The target is the uncharacterized protein YhcO from Escherichia coli O157:H7.

Target sequence: MNIYTFDFDEIESQEDFYRDFSQTFGLAKDKVRDLDSLWDVLMNDVLPLPLEIEFVHLGEKTRRRFGALILLFDEAEEELEGHLRFNVRH

Starting antibody Fv: VH: QVQLVQSGAEVKKPGASVKVSCKASGYTLKSLGIHWVRQAPGQGLEWMGYISLIRGKANYHQNFKDRVTMTRDTSISTAYMELSRLRSDDTAVYYCARVFFRGWWPLEDHPWGQGTTVTVSS VL: DIVMSQSPSSLSASVGDRVTITCKSSQSLYVSYYGPDFLAWYQQKPGKSPKLLIYWASERQSGVPDRFSGSGSGTDFTLTISSLQPEDFATYYCQQSYKGLTFGQGTKLEIK

Folding the sequences together gives this model.
């Protein structure tokens, strides 16, 4: 299972995350541009499952700013029955 | 833009069942979870439960779990709520909605259906 | 269920007034793992379905005028309308989404 790490010391906005996510998985420009399109990508067999997504360097303010992404990946892990794994590390 | 369109008003007798439909238009239903919320005349909003449309799994409020069934048909982008053993205090407007919920991240669009009036009278 | 208590039940105010509505939950709605408080505010006009105004206690939904603001954390929350407009006549509900869903009983705002 491959682990894909996203560093929130370097990611400052949701748009930064979408850009980095798209580059990581070789997705076309604008395929992932908002939370809905990200969810669609996760649910429609686009990614090489099984895999793990890892968020690192999430402090309290960063968690508030990116809480929607955390919620989305937790829900995706549940919907995909663990074939997508999601972890937040310090 | 997502719209939720509900089936028409129903008049029922006590002991009967009612099944309300909620059709999503302008979007694939695979990305939506649907909540059901009712409002008795002159009263506040009461959450009844939620269905995940990808898995078809429903979570019911304890007050309704013995009488409510939530289902979906993804081929026609439609969710259903069926309430059985109706009583007069089930008279209400029933809404389907994409309500703000822990498992639902904030979106530009939180649509509510137009509501379905269900009247239960003896 | 997490009980949501709103205050006041109703109020009358004039156009231009500053109005505050409070909401108190029986349990904390702050979840440090996610960061936000799981509290929303809805507006409902007569004969219409509810409309989301505020989510995560203080975040304004797209298209909601700046005069609407939310504040508070944990168990105590406030919706403020800084300068009341004629179209703000409605009933307002708070809603928690931390454990299931529950709505407050509503606050009816009447404009003189």
């Amino acid at each position: 299972m491959n682990i894909y790490t996203f560093d929130f010391d370097e990611i400052e906005s949701q748009e930064d995350f979408y850009r980095d996510f798209s580059q990581t998985f070789g997705l076309a420009k604008d395929k992932v541009r908002d939370l809905d399109s990200l969810w669609d990508v996760l649910m429609n067999d686009v990614l090489p499952l099984p895999l793990e997504i890892e968020f690192v360097h999430l402090g309290e303010k960063t968690r508030r700013r990116f809480g929607a992404l955390i919620l989305l990946f937790d829900e995706a892990e549940e919907e995909l029955e663990g074939h997508l794994r999601f972890n937040v590390r310090h | 833009q997502v719209q939720l369109v509900q089936s028409g008003a129903e008049v029922k007798k006590p002991g009967a069942s009612v099944k309300v439909s909620c059709k999503a238009s302008g979007y694939t239903l695979k990305s939506l979870g649907i909540h059901w919320v009712r409002q008795a005349p002159g009263q506040g909003l009461e959450w009844m439960g939620y269905i995940s449309l990808i898995r078809g799994k429903a979570n019911y409020h304890q007050n309704f779990k013995d009488r409510v069934t939530m289902t979906r048909d993804t081929s026609i982008s439609t969710a259903y709520m069926e309430l059985s053993r109706l009583r007069s205090d089930d008279t209400a407007v029933y809404y389907c909605a994409r309500v703000f919920f822990r498992g639902w991240w904030p979106l530009e669009d939180h649509p509510w259906g137009q509501g379905t009036t269900v009247t239960v009278s003896s | 269920d997490i009980v949501m208590s709103q205050s006041p039940s109703s109020l009358s105010a004039s156009v231009g007034d500053r109005v505050t509505i409070t909401c108190k939950s029986s349990q904390s709605l702050y979840v440090s793992y996610y960061g936000p408080d799981f509290l929303a505010w809805y507006q409902q006009k007569p004969g219409k379905s509810p409309k989301l105004l505020i989510y995560w206690a203080s975040e304004r939904q797209s298209g909601v005028p700046d005069r609407f603001s939310g504040s508070g954390s944990g168990t105590d929350f406030t919706l403020t309308i800084s300068s009341l407009q004629p179209e703000d006549f409605a009933t307002y509900y708070c809603q928690q989404s931390y454990k299931g869903l529950t709505f407050g009983q509503g606050t009816k705002l009447e404009i003189k």

Nothing was measured in the lab; every structure and effect here is a computational prediction.

## Mutant 1

H:Gly103 to Phe and H:Trp105 to Arg were made in the starting design, which had no reliable placement on the target. (H: and L: mark the heavy and light chains, each numbered sequentially; target residues have no prefix.) The pair was predicted to be damaging. This mutant could not be placed either, leaving no contacts to explain why.

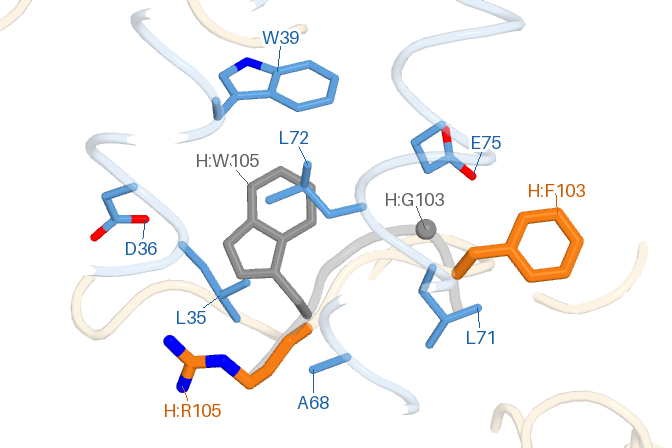
H:Gly103 to Phe and H:Trp105 to Arg near Leu35, Trp39 and Leu71, with old side chains gray, new ones orange and target residues blue. Only one of the repeated predictions is pictured each time, with dashes for its possible hydrogen bonds; the text follows the consensus of the predictions, so the two can differ.

## Mutant 2

The starting design next received H:Arg55 to Lys, again with H:Gly103 to Phe. Predicted binding was stronger, and this became the working design. A defined complex emerged, with H:Lys55 against Glu79 and Glu81, and H:Phe103 against Leu71 and Glu75. Lysine plausibly suited the acidic patch and phenylalanine the leucine, though neither could be credited alone.

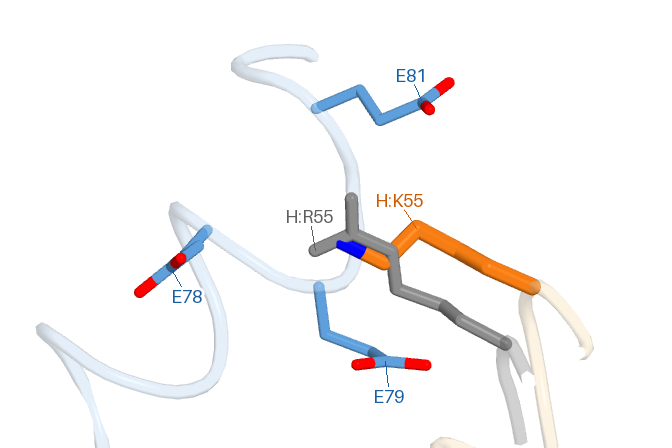
H:Arg55 to Lys beside Glu78, Glu79 and Glu81.

## Mutant 3

H:Ser31 to Lys accompanied L:Tyr33 to Trp. The serine had hydrogen-bonded to Asp40; the tyrosine had touched Ile70 and Val88 and hydrogen-bonded to Asp74 and, through its backbone, Arg63. Predicted affinity decreased sharply. No dependable placement remained, perhaps because one of the larger side chains did not fit.

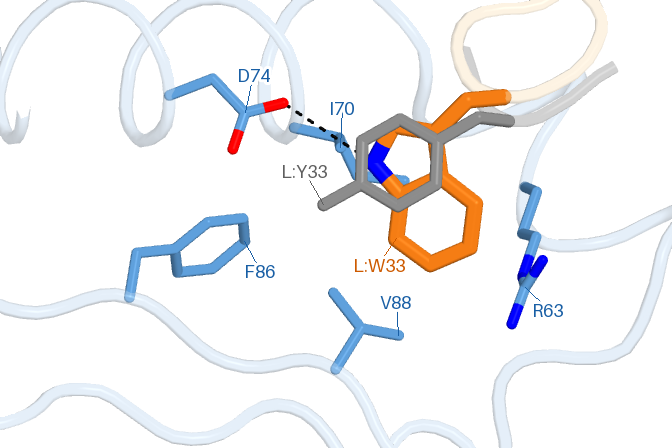
L:Tyr33 to Trp near Arg63, Ile70 and Asp74.

## Mutant 4

L:Tyr33 to Arg replaced the same tyrosine, while H:Arg102 to Ser removed a salt bridge to Glu75. This was a better predicted binder, and both mutations were carried forward. H:Ser102 made no lasting contact, and H:Phe103 left Leu71. L:Arg33 still touched Ile70 and formed a salt bridge with Asp74, which may have outweighed repulsion from Arg63.

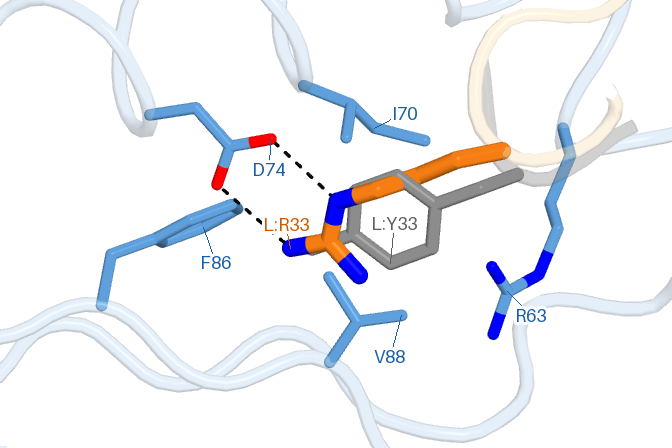
L:Tyr33 to Arg near Arg63, Ile70 and Asp74.

## Mutant 5

H:Lys30 to Ser changed a residue that grazed Asn44, and H:Ser52 to Asp one that hydrogen-bonded to Glu79. Predicted binding was much weaker. The complex became ill-defined; a likely cause was a new carboxylate facing an already acidic surface.

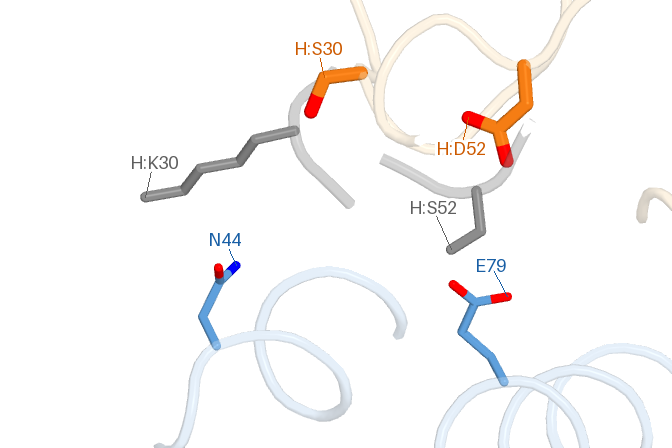
H:Lys30 to Ser and H:Ser52 to Asp, with Asn44 and Glu79.

## Mutant 6

H:Phe101 to Tyr was paired with H:Trp105 to Arg. The phenylalanine had rested on Glu75, and the tryptophan on Leu35, Trp39 and Leu72 while hydrogen-bonding to Asp36. The result was a poorer predicted binder. H:Arg105 formed a salt bridge with Asp36, but H:Tyr101 disengaged and the antibody shifted, breaking the links from H:Arg98 to Asp36 and H:Ser52 to Glu79. The new bridge apparently could not repay these losses.

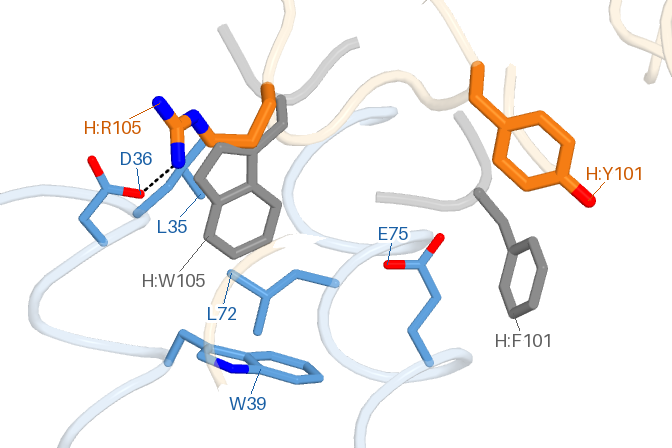
H:Phe101 to Tyr and H:Trp105 to Arg near Asp36, Trp39 and Glu75.

## Mutant 7

H:Ser52 to Gly removed the hydroxyl bonded to Glu79, and H:Trp104 to Val the ring lying on Ala68 and Leu71. Predicted affinity decreased. The antibody moved, leaving H:Gly52 without a partner and the H:Val104 backbone bonded to Glu75. Losing the Glu79 bond and the H:Arg98 bridge to Asp36 may have contributed.

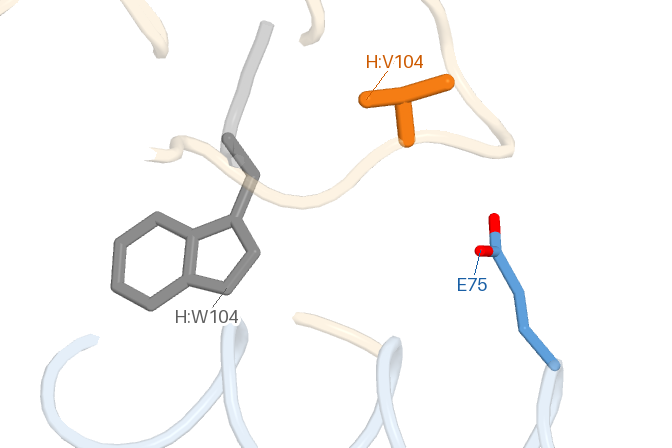
H:Trp104 to Val near Glu75, with the old binder overlaid on the new pose.

## Mutant 8

H:Phe100 to Leu altered a contact with Trp39, and H:Trp105 to Arg again replaced the ring against Leu35, Asp36, Trp39 and Leu72. The pair was predicted to be tolerated, but was not kept. H:Leu100 met Asp36, H:Arg105 lay along Ala68 and Leu71, and new bonds from H:Tyr27 and H:Lys30 to Asp40 perhaps compensated. The effect of H:Arg105 thus seemed to depend on context.

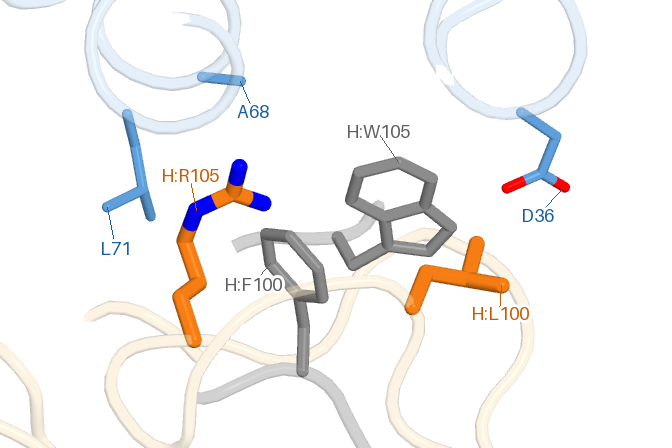
H:Phe100 to Leu and H:Trp105 to Arg near Asp36, Ala68 and Leu71, with the old binder overlaid on the new pose.

## Mutant 9

H:Trp104 to Ala removed packing on Ala68 and Leu71, while H:Glu108 to Ala removed a negative charge near Asp34 and Asp36. Predicted binding was essentially unchanged, and the working design stood. Neither alanine engaged the target. Relief of repulsion may have balanced the lost packing, or both mattered little.

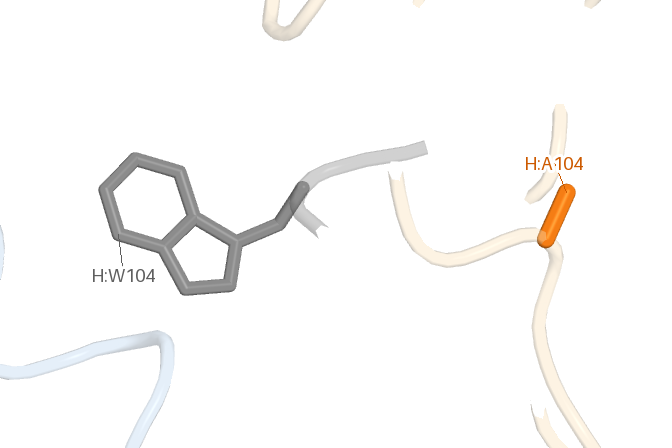
H:Trp104 to Ala, with the old binder overlaid on the new pose and no target residue near enough to show.

## Mutant 10

H:Leu32 to His changed a residue with no regular partner, and H:Ser52 to Lys the serine bonded to Glu79. Together they were predicted to be slightly advantageous, and both were kept. H:His32 brushed Asp36, H:Lys52 formed a salt bridge with Glu78, and H:Glu108 no longer sat near Asp36. Positive charge probably suited these glutamates better than aspartate had.

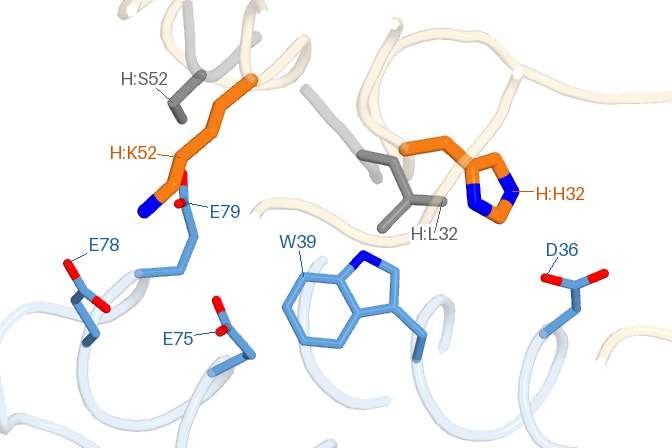
H:Leu32 to His and H:Ser52 to Lys near Asp36, Glu78 and Glu79.

## Mutant 11

H:Ser31 to Asn came with H:Phe101 to Arg. The serine had bonded to Asp40 and, through its backbone, Trp39; the phenylalanine had touched Glu75. Predicted affinity held level, and neither was adopted. H:Asn31 added contacts with Met43 and Asn44, and H:Arg101 bridged to Glu75 and Glu78. However, H:Lys52 lost Glu78 and H:Phe100 lost Leu35 and Asp36, suggesting an even trade.

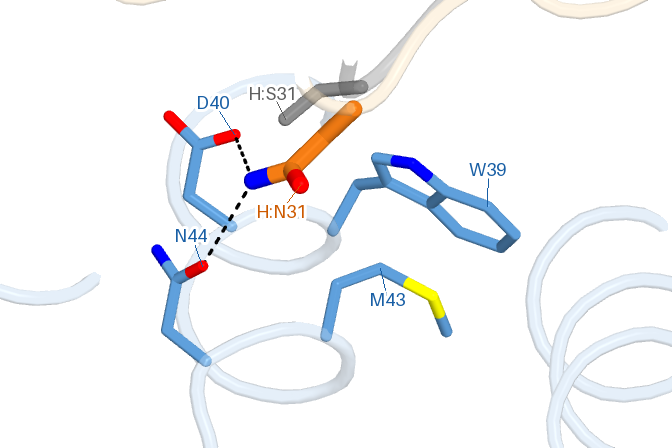
H:Ser31 to Asn among Trp39, Asp40, Met43 and Asn44.

## Mutant 12

The same two residues were replaced again, now by H:Ser31 to Asn and H:Phe101 to Pro. This combination was predicted to be damaging. H:Asn31 preserved the serine's bonds, but H:Pro101 left Glu75, and salt bridges to Glu78 and Asp36 disappeared. Comparison with mutant 11 implicated proline, which may have distorted the loop.

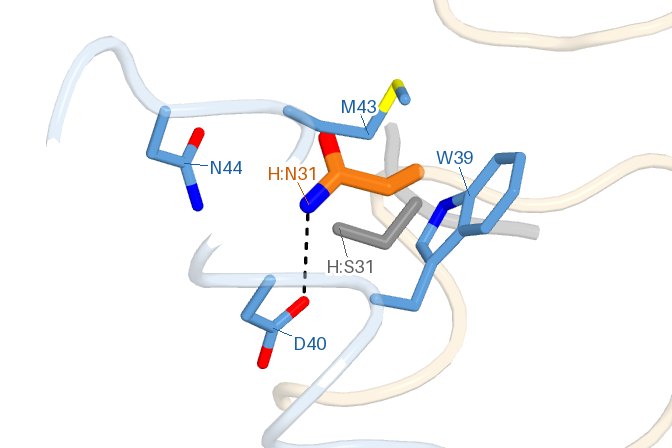
H:Ser31 to Asn beside Trp39 and Asp40.

## Mutant 13

L:Tyr34 to Trp was combined with L:Trp56 to Phe. The tyrosine had lain against Ile70 and Leu71 and bonded to Asp74; the tryptophan had touched Ala68, its backbone bonded to Arg64. This was a far poorer predicted binder, with no trustworthy placement. Tryptophan, bulkier and lacking the hydroxyl, may have been a bad substitute at L:34, although the mutations were not separated.

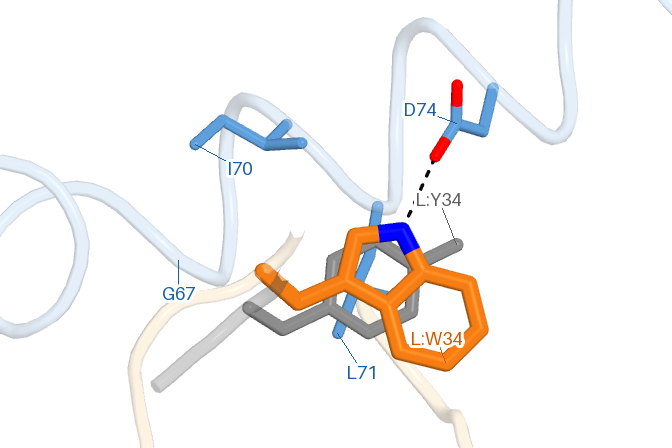
L:Tyr34 to Trp near Gly67, Ile70, Leu71 and Asp74.

## Mutant 14

L:Arg33 to His replaced the salt-bridge partner of Asp74, and L:Ser58 to Trp a hydrogen-bond partner of Arg64. Predicted binding stayed about the same, so the working design was retained. H-bonding from L:His33 to Arg63 and Asp74, with Ile70 packing preserved, plausibly stood in for the bridge. L:Trp58 leaned on Arg64.

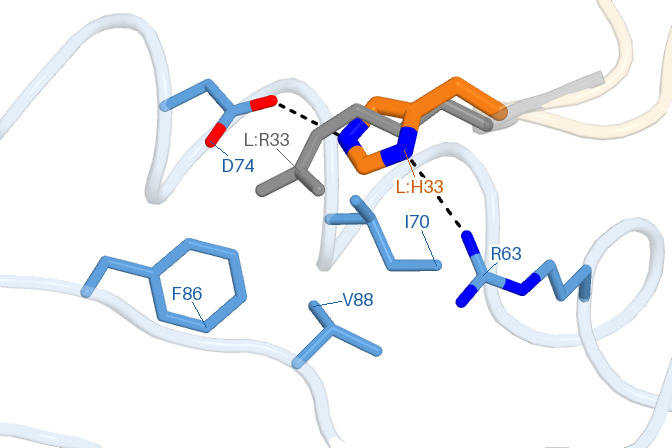
L:Arg33 to His near Arg63, Ile70 and Asp74.

## Mutant 15

L:Ser32 to Glu changed a residue skimming Arg63, and L:Trp56 to Gln one contacting Arg64 and Ala68. The pair was predicted to be tolerated, without being carried forward. L:Glu32 only grazed Arg63, as L:Gln56 did Arg64. The ring at L:56 appeared dispensable, pointing further toward L:34 as the trouble in mutant 13.

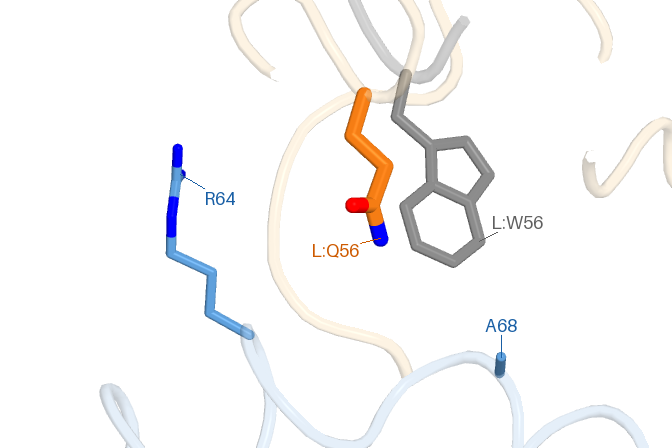
L:Trp56 to Gln beside Arg64 and Ala68.

## Mutant 16

H:Ile54 to Arg replaced a side chain resting on Met43, and L:Pro36 to Ile one just reaching Arg64. Predicted affinity increased greatly, giving a new working design. H:Arg54 kept Met43 and added a salt bridge to Glu79, its long stem and charged tip seemingly suiting both. L:Ile36 lightly touched Gly67 and Ala68, while L:Tyr34 gained Gly67 and L:Phe38 gained Leu71. Either mutation could have driven the gain, which came despite lost salt bridges to Glu78 and Arg64.

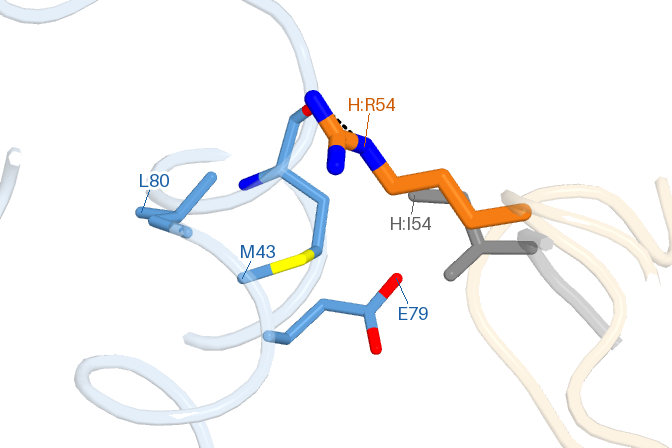
H:Ile54 to Arg beside Met43, Glu79 and Leu80.

## Mutant 17

H:Ser31 to Ala altered a residue contacting Trp39, Asp40 and Met43, and H:Trp104 to Ile one touching Leu71. Predicted affinity scarcely moved, and neither was kept. H:Ala31 retained only its backbone bond to Trp39, H:Ile104 had no consistent partner, and H:Phe100 lost packing. H:Phe103 on Leu71 and H:His32 on Trp39 may have filled in.

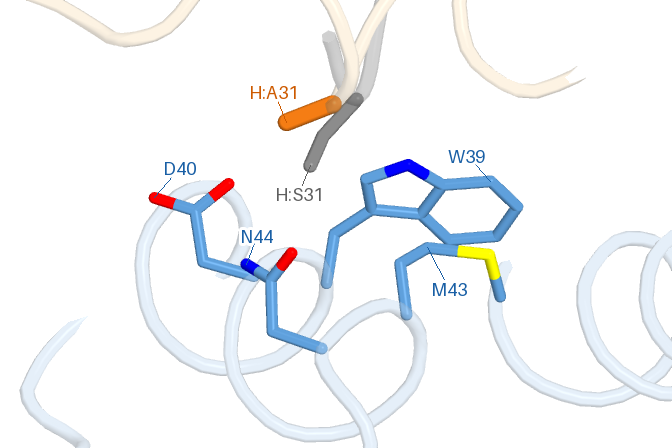
H:Ser31 to Ala near Trp39, Asp40 and Met43.

## The final design and what YhcO wants

Mutant 16 was the best overall, a far better predicted binder than the start, with a confidently modelled interface. It carried H:Leu32 to His, H:Ser52 to Lys, H:Ile54 to Arg, H:Arg55 to Lys, H:Arg102 to Ser, H:Gly103 to Phe, L:Tyr33 to Arg and L:Pro36 to Ile.

Final sequence: VH: QVQLVQSGAEVKKPGASVKVSCKASGYTLKSHGIHWVRQAPGQGLEWMGYIKLRKGKANYHQNFKDRVTMTRDTSISTAYMELSRLRSDDTAVYYCARVFFSFWWPLEDHPWGQGTTVTVSS VL: DIVMSQSPSSLSASVGDRVTITCKSSQSLYVSRYGIDFLAWYQQKPGKSPKLLIYWASERQSGVPDRFSGSGSGTDFTLTISSLQPEDFATYYCQQSYKGLTFGQGTKLEIK

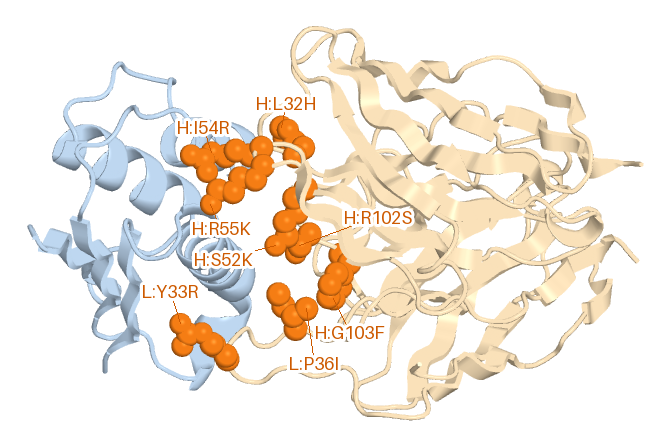
The final complex, with the target pale blue, the binder pale orange and side chains that differ from the start as orange spheres.

The predictions favored an aromatic center flanked by positive charge. H:Phe100, H:Phe101 and H:Trp105 together covered the helical surface around Leu35, Trp39, Leu71 and Leu72, while L:Tyr34 combined packing on Ile70 and Leu71 with a hydrogen bond to Asp74. Long basic side chains met the acids: H:Arg54 at Glu79, H:Lys55 at Glu81 and L:Arg33 at Asp74, where histidine also served. H:Ser31, H:His32 and H:Ser102 supplied hydrogen bonds to Asp40, Asp36 and Glu75, respectively.

H:104 and L:56 could accept smaller side chains in some combinations, and extra salt bridges brought no predicted gain in mutant 11, where existing contacts were lost. Although every mutation was tested in a pair, the predictions argued against aspartate or glycine at H:52, proline or tyrosine at H:101, lysine at H:31, and tryptophan at L:33 or L:34.